# Designing a minibinder against an archaeal GNAT acetyltransferase

The binder covers a patch of an archaeal GNAT family N-acetyltransferase made of one helix face, neighbouring loops and a little of a strand. Arginines are plentiful here, alongside small nonpolar side chains. The binder, 90 residues long, meets this surface mainly with its fourth and fifth helices.

Target sequence: MSLAIEPARDELALVRRLLAANGLPHADVHDKPQAFHLIHRADELVGAAGLEIHDPHALLRSLVFRPRHRGHGHGTEICRRLERRAQTQDVQTMYLLTTTAAGFFRQRGYEVIKRTAAPAAIQRTSEFSKLCPASATCMAKPLDSSSTNRGR

Starting binder: PYDFEALLDDGKTRRAGRELRRLLKGKSDEELQAIWNEEMRRIGSLLTPEDADDLHEFVMALARMPDSEIEQLIGELEEFMREVRRRLAQ

Predicted complex (target, then binder):
């Protein structure tokens, strides 16, 4: 069964609880209703993820899976799909902060950068400026242009 | 001292939730997991797998959320436990 990734809509309280239960920043969830998504497999809740668009940049955040759904390659699949969604919105670079998953994201093509090297719009987000610990690793990945109509 | 079964008692869910917050706040991840495992031995058979997952998240959130968020969380827990009780009555 494939994963469904859909906006949380009326279920932001569920997103907030899932993040809090996993020790992730959650105080700004209700301020950013369009950024958060729920992930289902055959109607069963699997996890959540956040994607903040700050054109031409995006912030990937709050990627989390329920314990029963970990270890199945879901993280790789969801990252791929969110990167593609960002590409269709002409995002050129994806940013994130991580405390424990730098190796996972490196294998996904992310590279460590200094936080101060991130664009000002990304640095001003709640995630960068308030919510994540100063020890979190900042990573970035250039996204290929999705304008595949080369005017042939 | 960790009476998760009291959450199931009609009319007592909010008080039980507040007591669990008081007892669980500040516990380590290892301590929280042990408490959860012990209580699920007592009441786990009363819950569907999805209800157990949801309850687990409420319990961990009770332990981890800041004080300013707890009353809203307890209101959400009360709504959830109302549905659990409805399913048990069928």
């Amino acid at each position: 069964m494939s994963l469904a990734i859909e906006p949380a809509r009326d279920e932001l309280a569920l997103v907030r609880r899932l993040l809090a239960a996993n020790g992730l920043p959650h105080a700004d969830v209700h301020d950013k209703p369009q950024a958060f998504h729920l992930i289902h497999r055959a109607d069963e809740l699997v996890g959540a993820a956040g994607l903040e668009i700050h054109d031409p940049h995006a912030l990937l955040r709050s990627l989390v899976f329920r314990p029963r759904h970990r270890g199945h390659g879901h993280g790789t699949e969801i990252c791929r799909r969110l990167e593609r969604r960002a590409q269709t919105q002409d995002v050129q670079t994806m940013y994130l902060l991580t405390t424990t998953a730098a190796g996972f994201f490196r294998q996904r093509g992310y590279e460590v950068i200094k936080r101060t090297a991130a664009p000002a719009a990304i640095q001003r987000t709640s995630e960068f400026s308030k919510l994540c610990p100063a020890s979190a690793t900042c990573m970035a990945k250039p996204l290929d242009s999705s304008s595949t109509n080369r005017g042939r | 001292p960790y009476d998760f079964e009291a959450l199931l008692d009609d009319g007592k869910t909010r008080r039980a939730g507040r007591e669990l917050r008081r007892l669980l706040k500040g516990k380590s991840d290892e301590e929280l997991q042990a408490i959860w495992n012990e209580e699920m031995r007592r009441i786990g058979s009363l819950l569907t797998p999805e209800d157990a997952d949801d309850l687990h998240e409420f319990v961990m959130a009770l332990a981890r959320m800041p004080d300013s968020e707890i009353e809203q969380l307890i209101g959400e827990l009360e709504e959830f436990m109302r549905e659990v009780r409805r399913r048990l009555a069928q």

All structures and outcomes here are computed, and none has been tested experimentally. Each variant mutates the binder and is compared with the baseline, the best design so far.

## 1. E50M

Problem: Suppose someone swaps in E50M. Is that an upgrade for predicted binding?

Solution: No, it is a large predicted downgrade. Binder E50, in helix 4, has no lasting contact with the target, yet with methionine there the binder cannot be placed reliably. The contacts do not explain this, and the starting design remains the baseline.

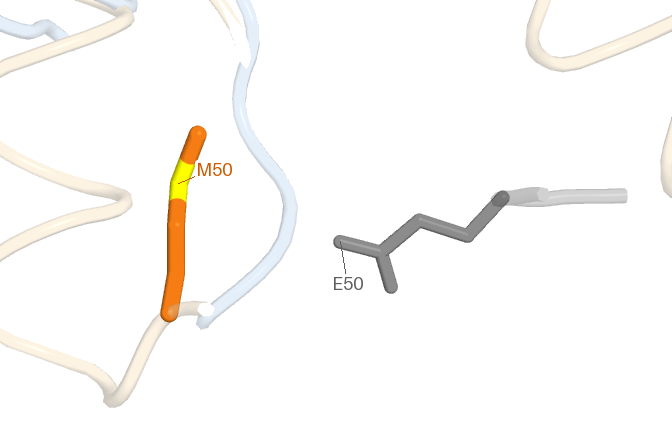
E50M overlaid on the baseline pose, with the old side chain gray and the new one orange; target residues, blue in these close-ups, are too distant to appear. These views use one predicted model apiece and draw its polar contacts as dashes; only those that persist from model to model count as bonds in the text.

## 2. P49K+E76L

Problem: What consequence does P49K+E76L have for modelled binding?

Solution: Modelled binding becomes much weaker, with no dependable pose. Binder P49, in helix 4, only grazes target R68, while E76, in helix 5, forms a salt bridge with target R17. Leucine cannot make that bridge, and lysine puts a positive charge near an arginine. Either could contribute, and neither is kept.

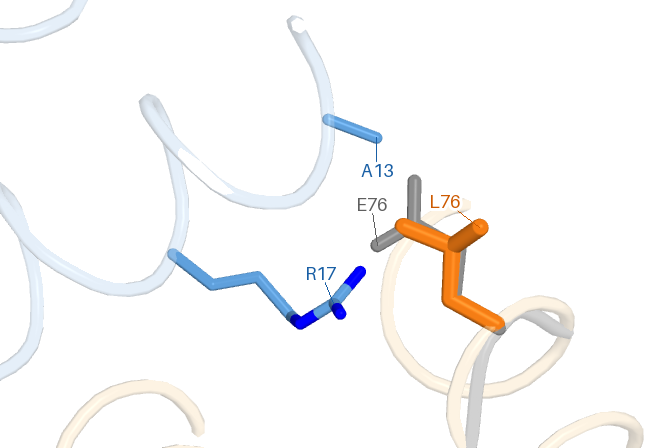
E76L overlaid on the baseline pose, with target A13 and R17.

## 3. P49R+E57D

Problem: Can you explain what P49R+E57D does to predicted binding?

Solution: It enhances predicted binding. Where proline merely brushed target R68, binder R49 lies against it; despite their like charges, arginines can stack their flat ends. In helix 4, the shorter D57 gives up the glutamate's contact with target L18 but still touches A21 and pairs with R66. The gain cannot be assigned to either mutation alone, and both enter the baseline.

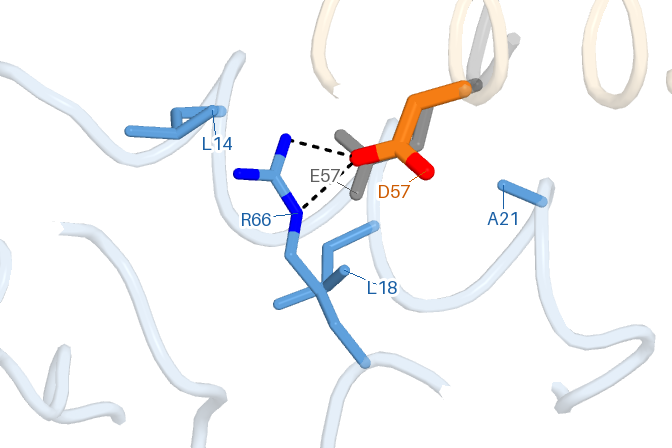
E57D with target L14, L18, A21 and R66.

## 4. H56Y

Problem: Does H56Y make the binder less effective in the prediction?

Solution: No, it is predicted to be more effective. Binder H56, in helix 4, has no stable partner, whereas tyrosine rests on target P67. Aromatic rings pair well with proline, which plausibly explains the gain. Elsewhere, binder E69 gains packing against target R16, and E76 loses a salt bridge to that arginine. H56Y joins the baseline.

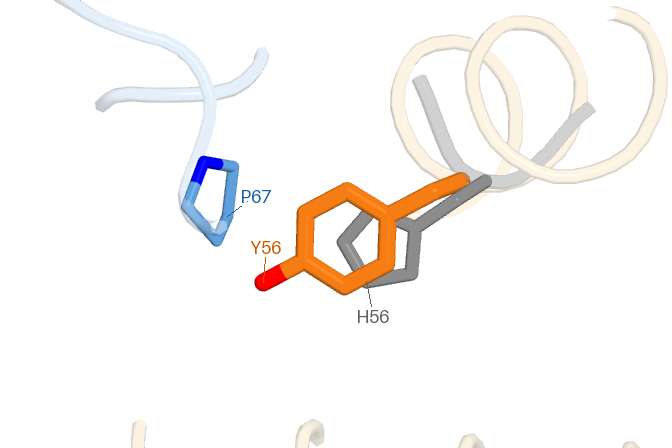
H56Y with target P67.

## 5. D57S+R64Y

Problem: What is the expected binding outcome of D57S+R64Y?

Solution: Binding is probably much diminished, and no convincing complex emerges. Serine removes the charge that pairs binder D57 with target R66. Binder R64, at the end of helix 4, lies against target A21 and hydrogen-bonds to its backbone, an arrangement tyrosine may not reproduce. This variant cannot separate the two effects, and the baseline stands.

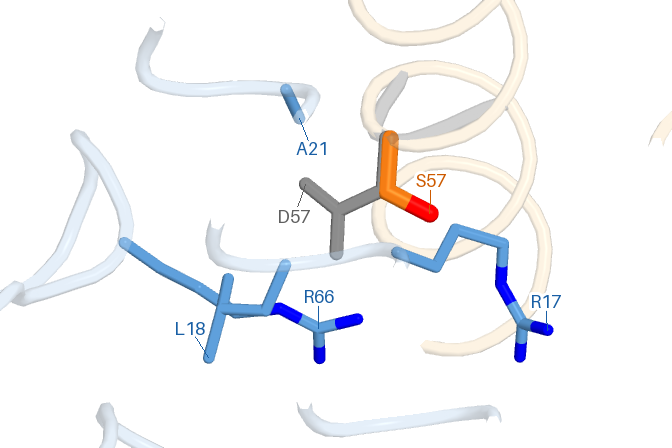
D57S overlaid on the baseline pose, with target R17, L18, A21 and R66.

## 6. D57S

Problem: Suppose D57S goes in alone. Does that upgrade predicted binding?

Solution: No, it is a steep predicted downgrade, again without a reliable pose, so D57 stays. The serine is enough to do the damage without R64Y. Glutamate and aspartate both bridge to target R66 from here, which suggests that the negative charge matters and a small hydroxyl cannot replace it.

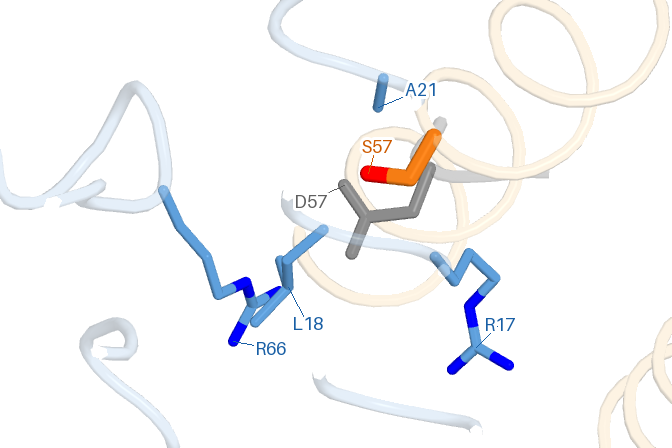
D57S with target R17, L18, A21 and R66.

## 7. F58L+L73I

Problem: How does F58L+L73I affect computed binding?

Solution: Computed binding becomes far weaker, and the binder's placement is uncertain. Binder F58 in helix 4 and L73 in helix 5 both press against target R17. Leucine lacks the flat ring of phenylalanine, and isoleucine branches closer to the backbone than leucine does. Shape may therefore matter as well as hydrophobicity, though neither mutation is isolated. Both are dropped.

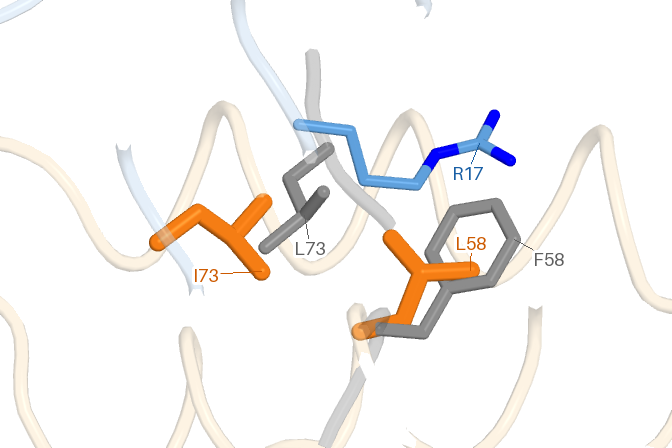
F58L+L73I with target R17.

## 8. E30A+M40A

Problem: What does E30A+M40A do to predicted binding?

Solution: It improves predicted binding, and both mutations pass into the baseline. These helix 3 positions make no persistent target contact before or after. At the interface, binder E76 regains its salt bridge with target R16, while E69 loses its packing there. Alanine favors helices, so an indirect effect is conceivable, but the contacts offer no clear cause.

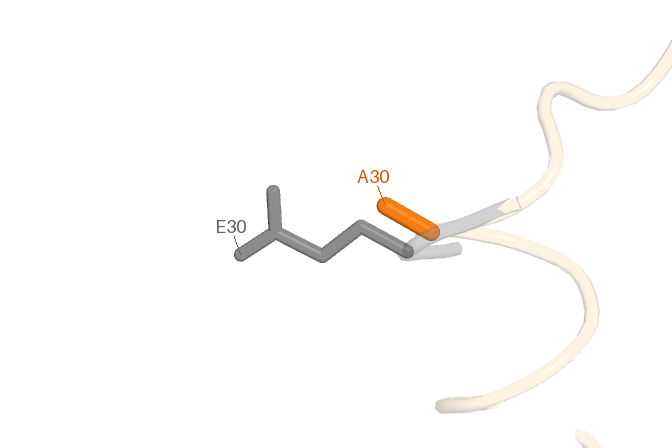
E30A, with no target residue near enough to draw.

## 9. P1S+E50M

Problem: Is the binder expected to be less effective with P1S+E50M?

Solution: Yes, it is expected to be far less effective, and it finds no trustworthy pose. Neither binder P1, at the chain's start, nor E50 holds a steady target contact. E50M is the likelier cause, given its earlier result alone. The baseline is unchanged.

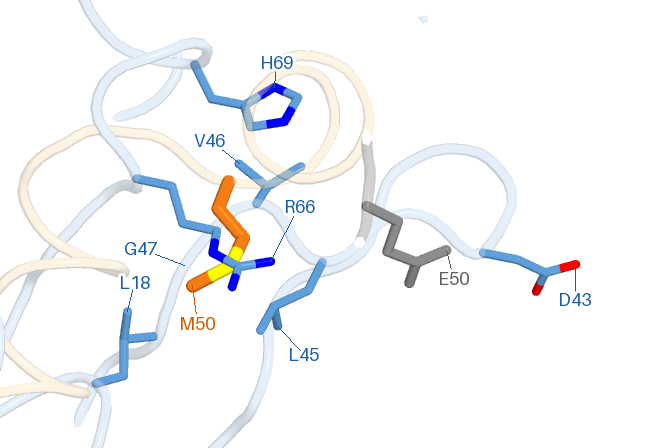
E50M overlaid on the baseline pose, with target L18, D43, L45, V46, G47, R66 and H69.

## 10. L8F+E50M

Problem: What binding outcome should we expect from L8F+E50M?

Solution: We should expect greatly diminished binding, with no well-defined complex. Binder L8, in helix 1, is not an interface residue. A larger ring there does not rescue E50M, and its own effect remains unknown. Neither mutation is adopted.

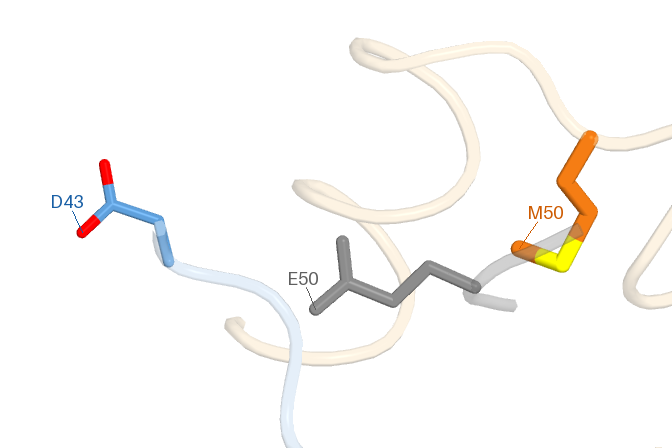
E50M overlaid on the baseline pose, with target D43.

## 11. E5R+I74V

Problem: Would swapping in E5R+I74V be an upgrade for modelled binding?

Solution: No, the prediction is more of a wash. Binder position 5 in helix 1 reverses its charge, and position 74 in helix 5 loses a methyl group. Neither engages the target before or after, which may be why the pair is tolerated. The baseline keeps E5 and I74.

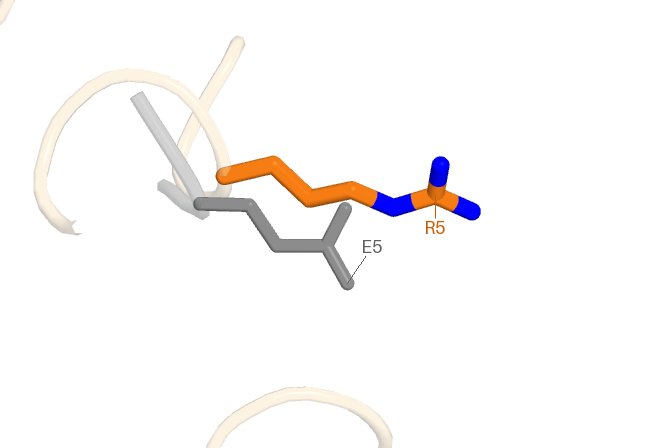
E5R, with no target residue in drawing range.

## 12. E50M

Problem: What consequence does E50M alone have for predicted binding on the current baseline?

Solution: Predicted binding becomes much weaker, and the pose is again unresolved. The mutations gained since the start have not made methionine acceptable, so E50 stays. Its charge might help orient the binder toward this arginine-rich patch, but no direct contact supports that guess.

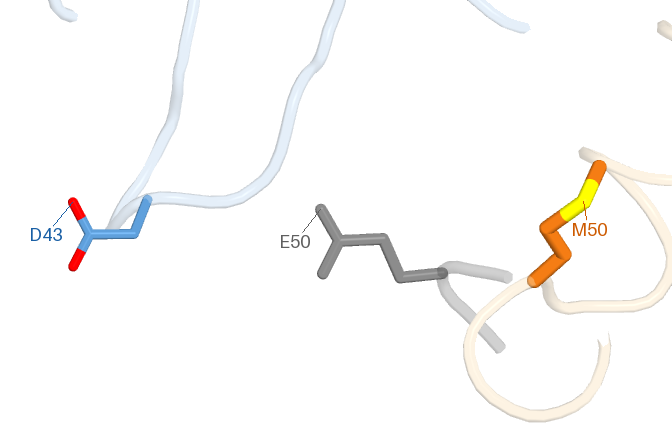
E50M with target D43.

## 13. D54V+D57L

Problem: How would you explain the effect of D54V+D57L on computed binding?

Solution: It severely impairs computed binding, leaving no credible pose. Binder D54 and D57, a turn apart in helix 4, both form salt bridges with target R66. Nonpolar replacements remove both of these charged partners. Leucine might suit nearby target A21, but that apparently cannot compensate. Both aspartates remain.

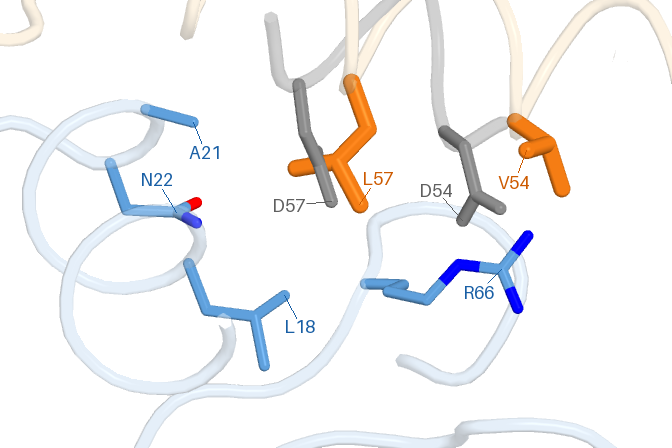
D54V+D57L with target L18, A21, N22 and R66.

## 14. F58E

Problem: Does F58E leave the binder less effective in the model?

Solution: Yes, it is modelled as much less effective, with no settled position on the target. Glutamate could in principle pair with target R17, but it sacrifices the broad surface that binder F58 lays against that side chain. Together with F58L+L73I, this suggests that the aromatic ring matters. F58 is retained.

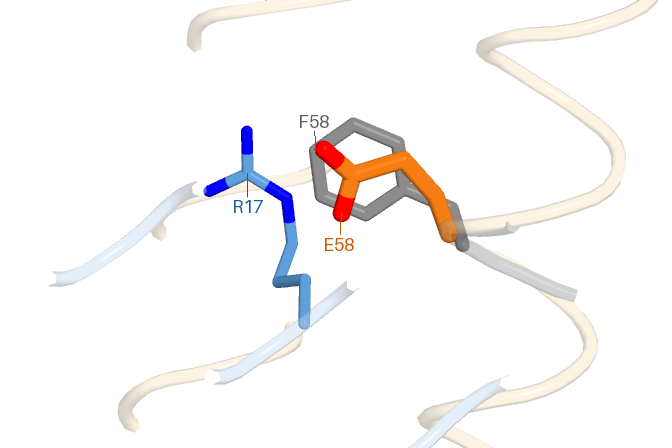
F58E overlaid on the baseline pose, with target R17.

## 15. D53S+Y56D

Problem: What is the expected outcome of D53S+Y56D for binding?

Solution: Binding is probably sharply reduced, and the complex cannot be modelled with confidence. Binder D53, in helix 4, sits near the like-charged target E44, but it also pairs with target R68 and makes a backbone hydrogen bond with R66. Serine would relieve the repulsion at the cost of the salt bridge, while Y56D removes the ring on target P67. Their separate effects are unknown, and the baseline holds.

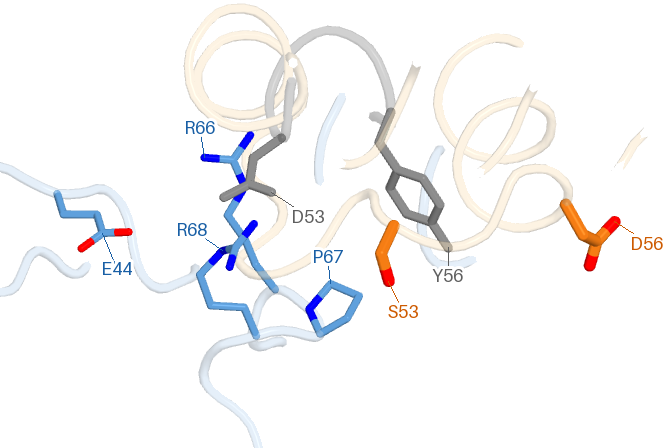
D53S+Y56D overlaid on the baseline pose, with target E44, R66, P67 and R68.

## What this target wants

The best design is variant 8, carrying E30A+M40A+P49R+H56Y+E57D. Its predicted binding is far better than the starting design's, and its interface is modelled with confidence.

Final binder: PYDFEALLDDGKTRRAGRELRRLLKGKSDAELQAIWNEEARRIGSLLTREDADDLYDFVMALARMPDSEIEQLIGELEEFMREVRRRLAQ

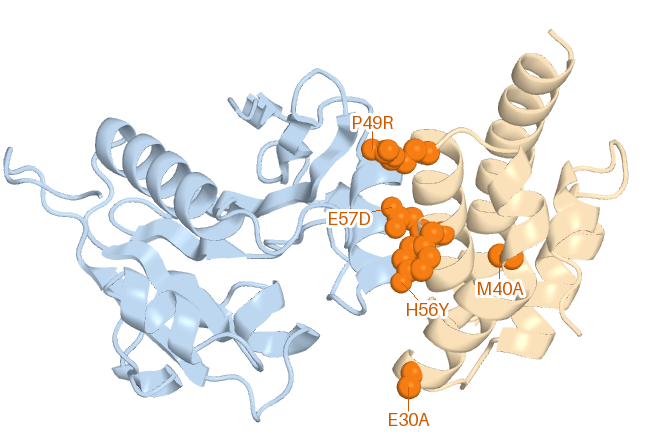
The final complex, with the target pale blue, the binder pale orange and the mutated side chains as orange spheres.

The predictions favor acidic side chains facing the target's arginines. Binder D54 and D57 pair with target R66, D53 with R68, E69 with R16, and E76 with both R16 and R17. The evidence is most direct at position 57, where serine alone is a large setback.

They also favor close packing, with aromatic rings at binder position 56 on target P67 and position 58 on target R17. Binder L73 adds to the packing on R17, M60 and R64 cover target A21, M65 touches target R16, A20 and H26, and R49 lies against target R68. The individual worth of these supporting contacts is untested.

The predictions argue against stripping the acids around target R66, trading the F58 ring for a charge, and putting methionine at binder position 50, even though E50 has no steady partner on the target.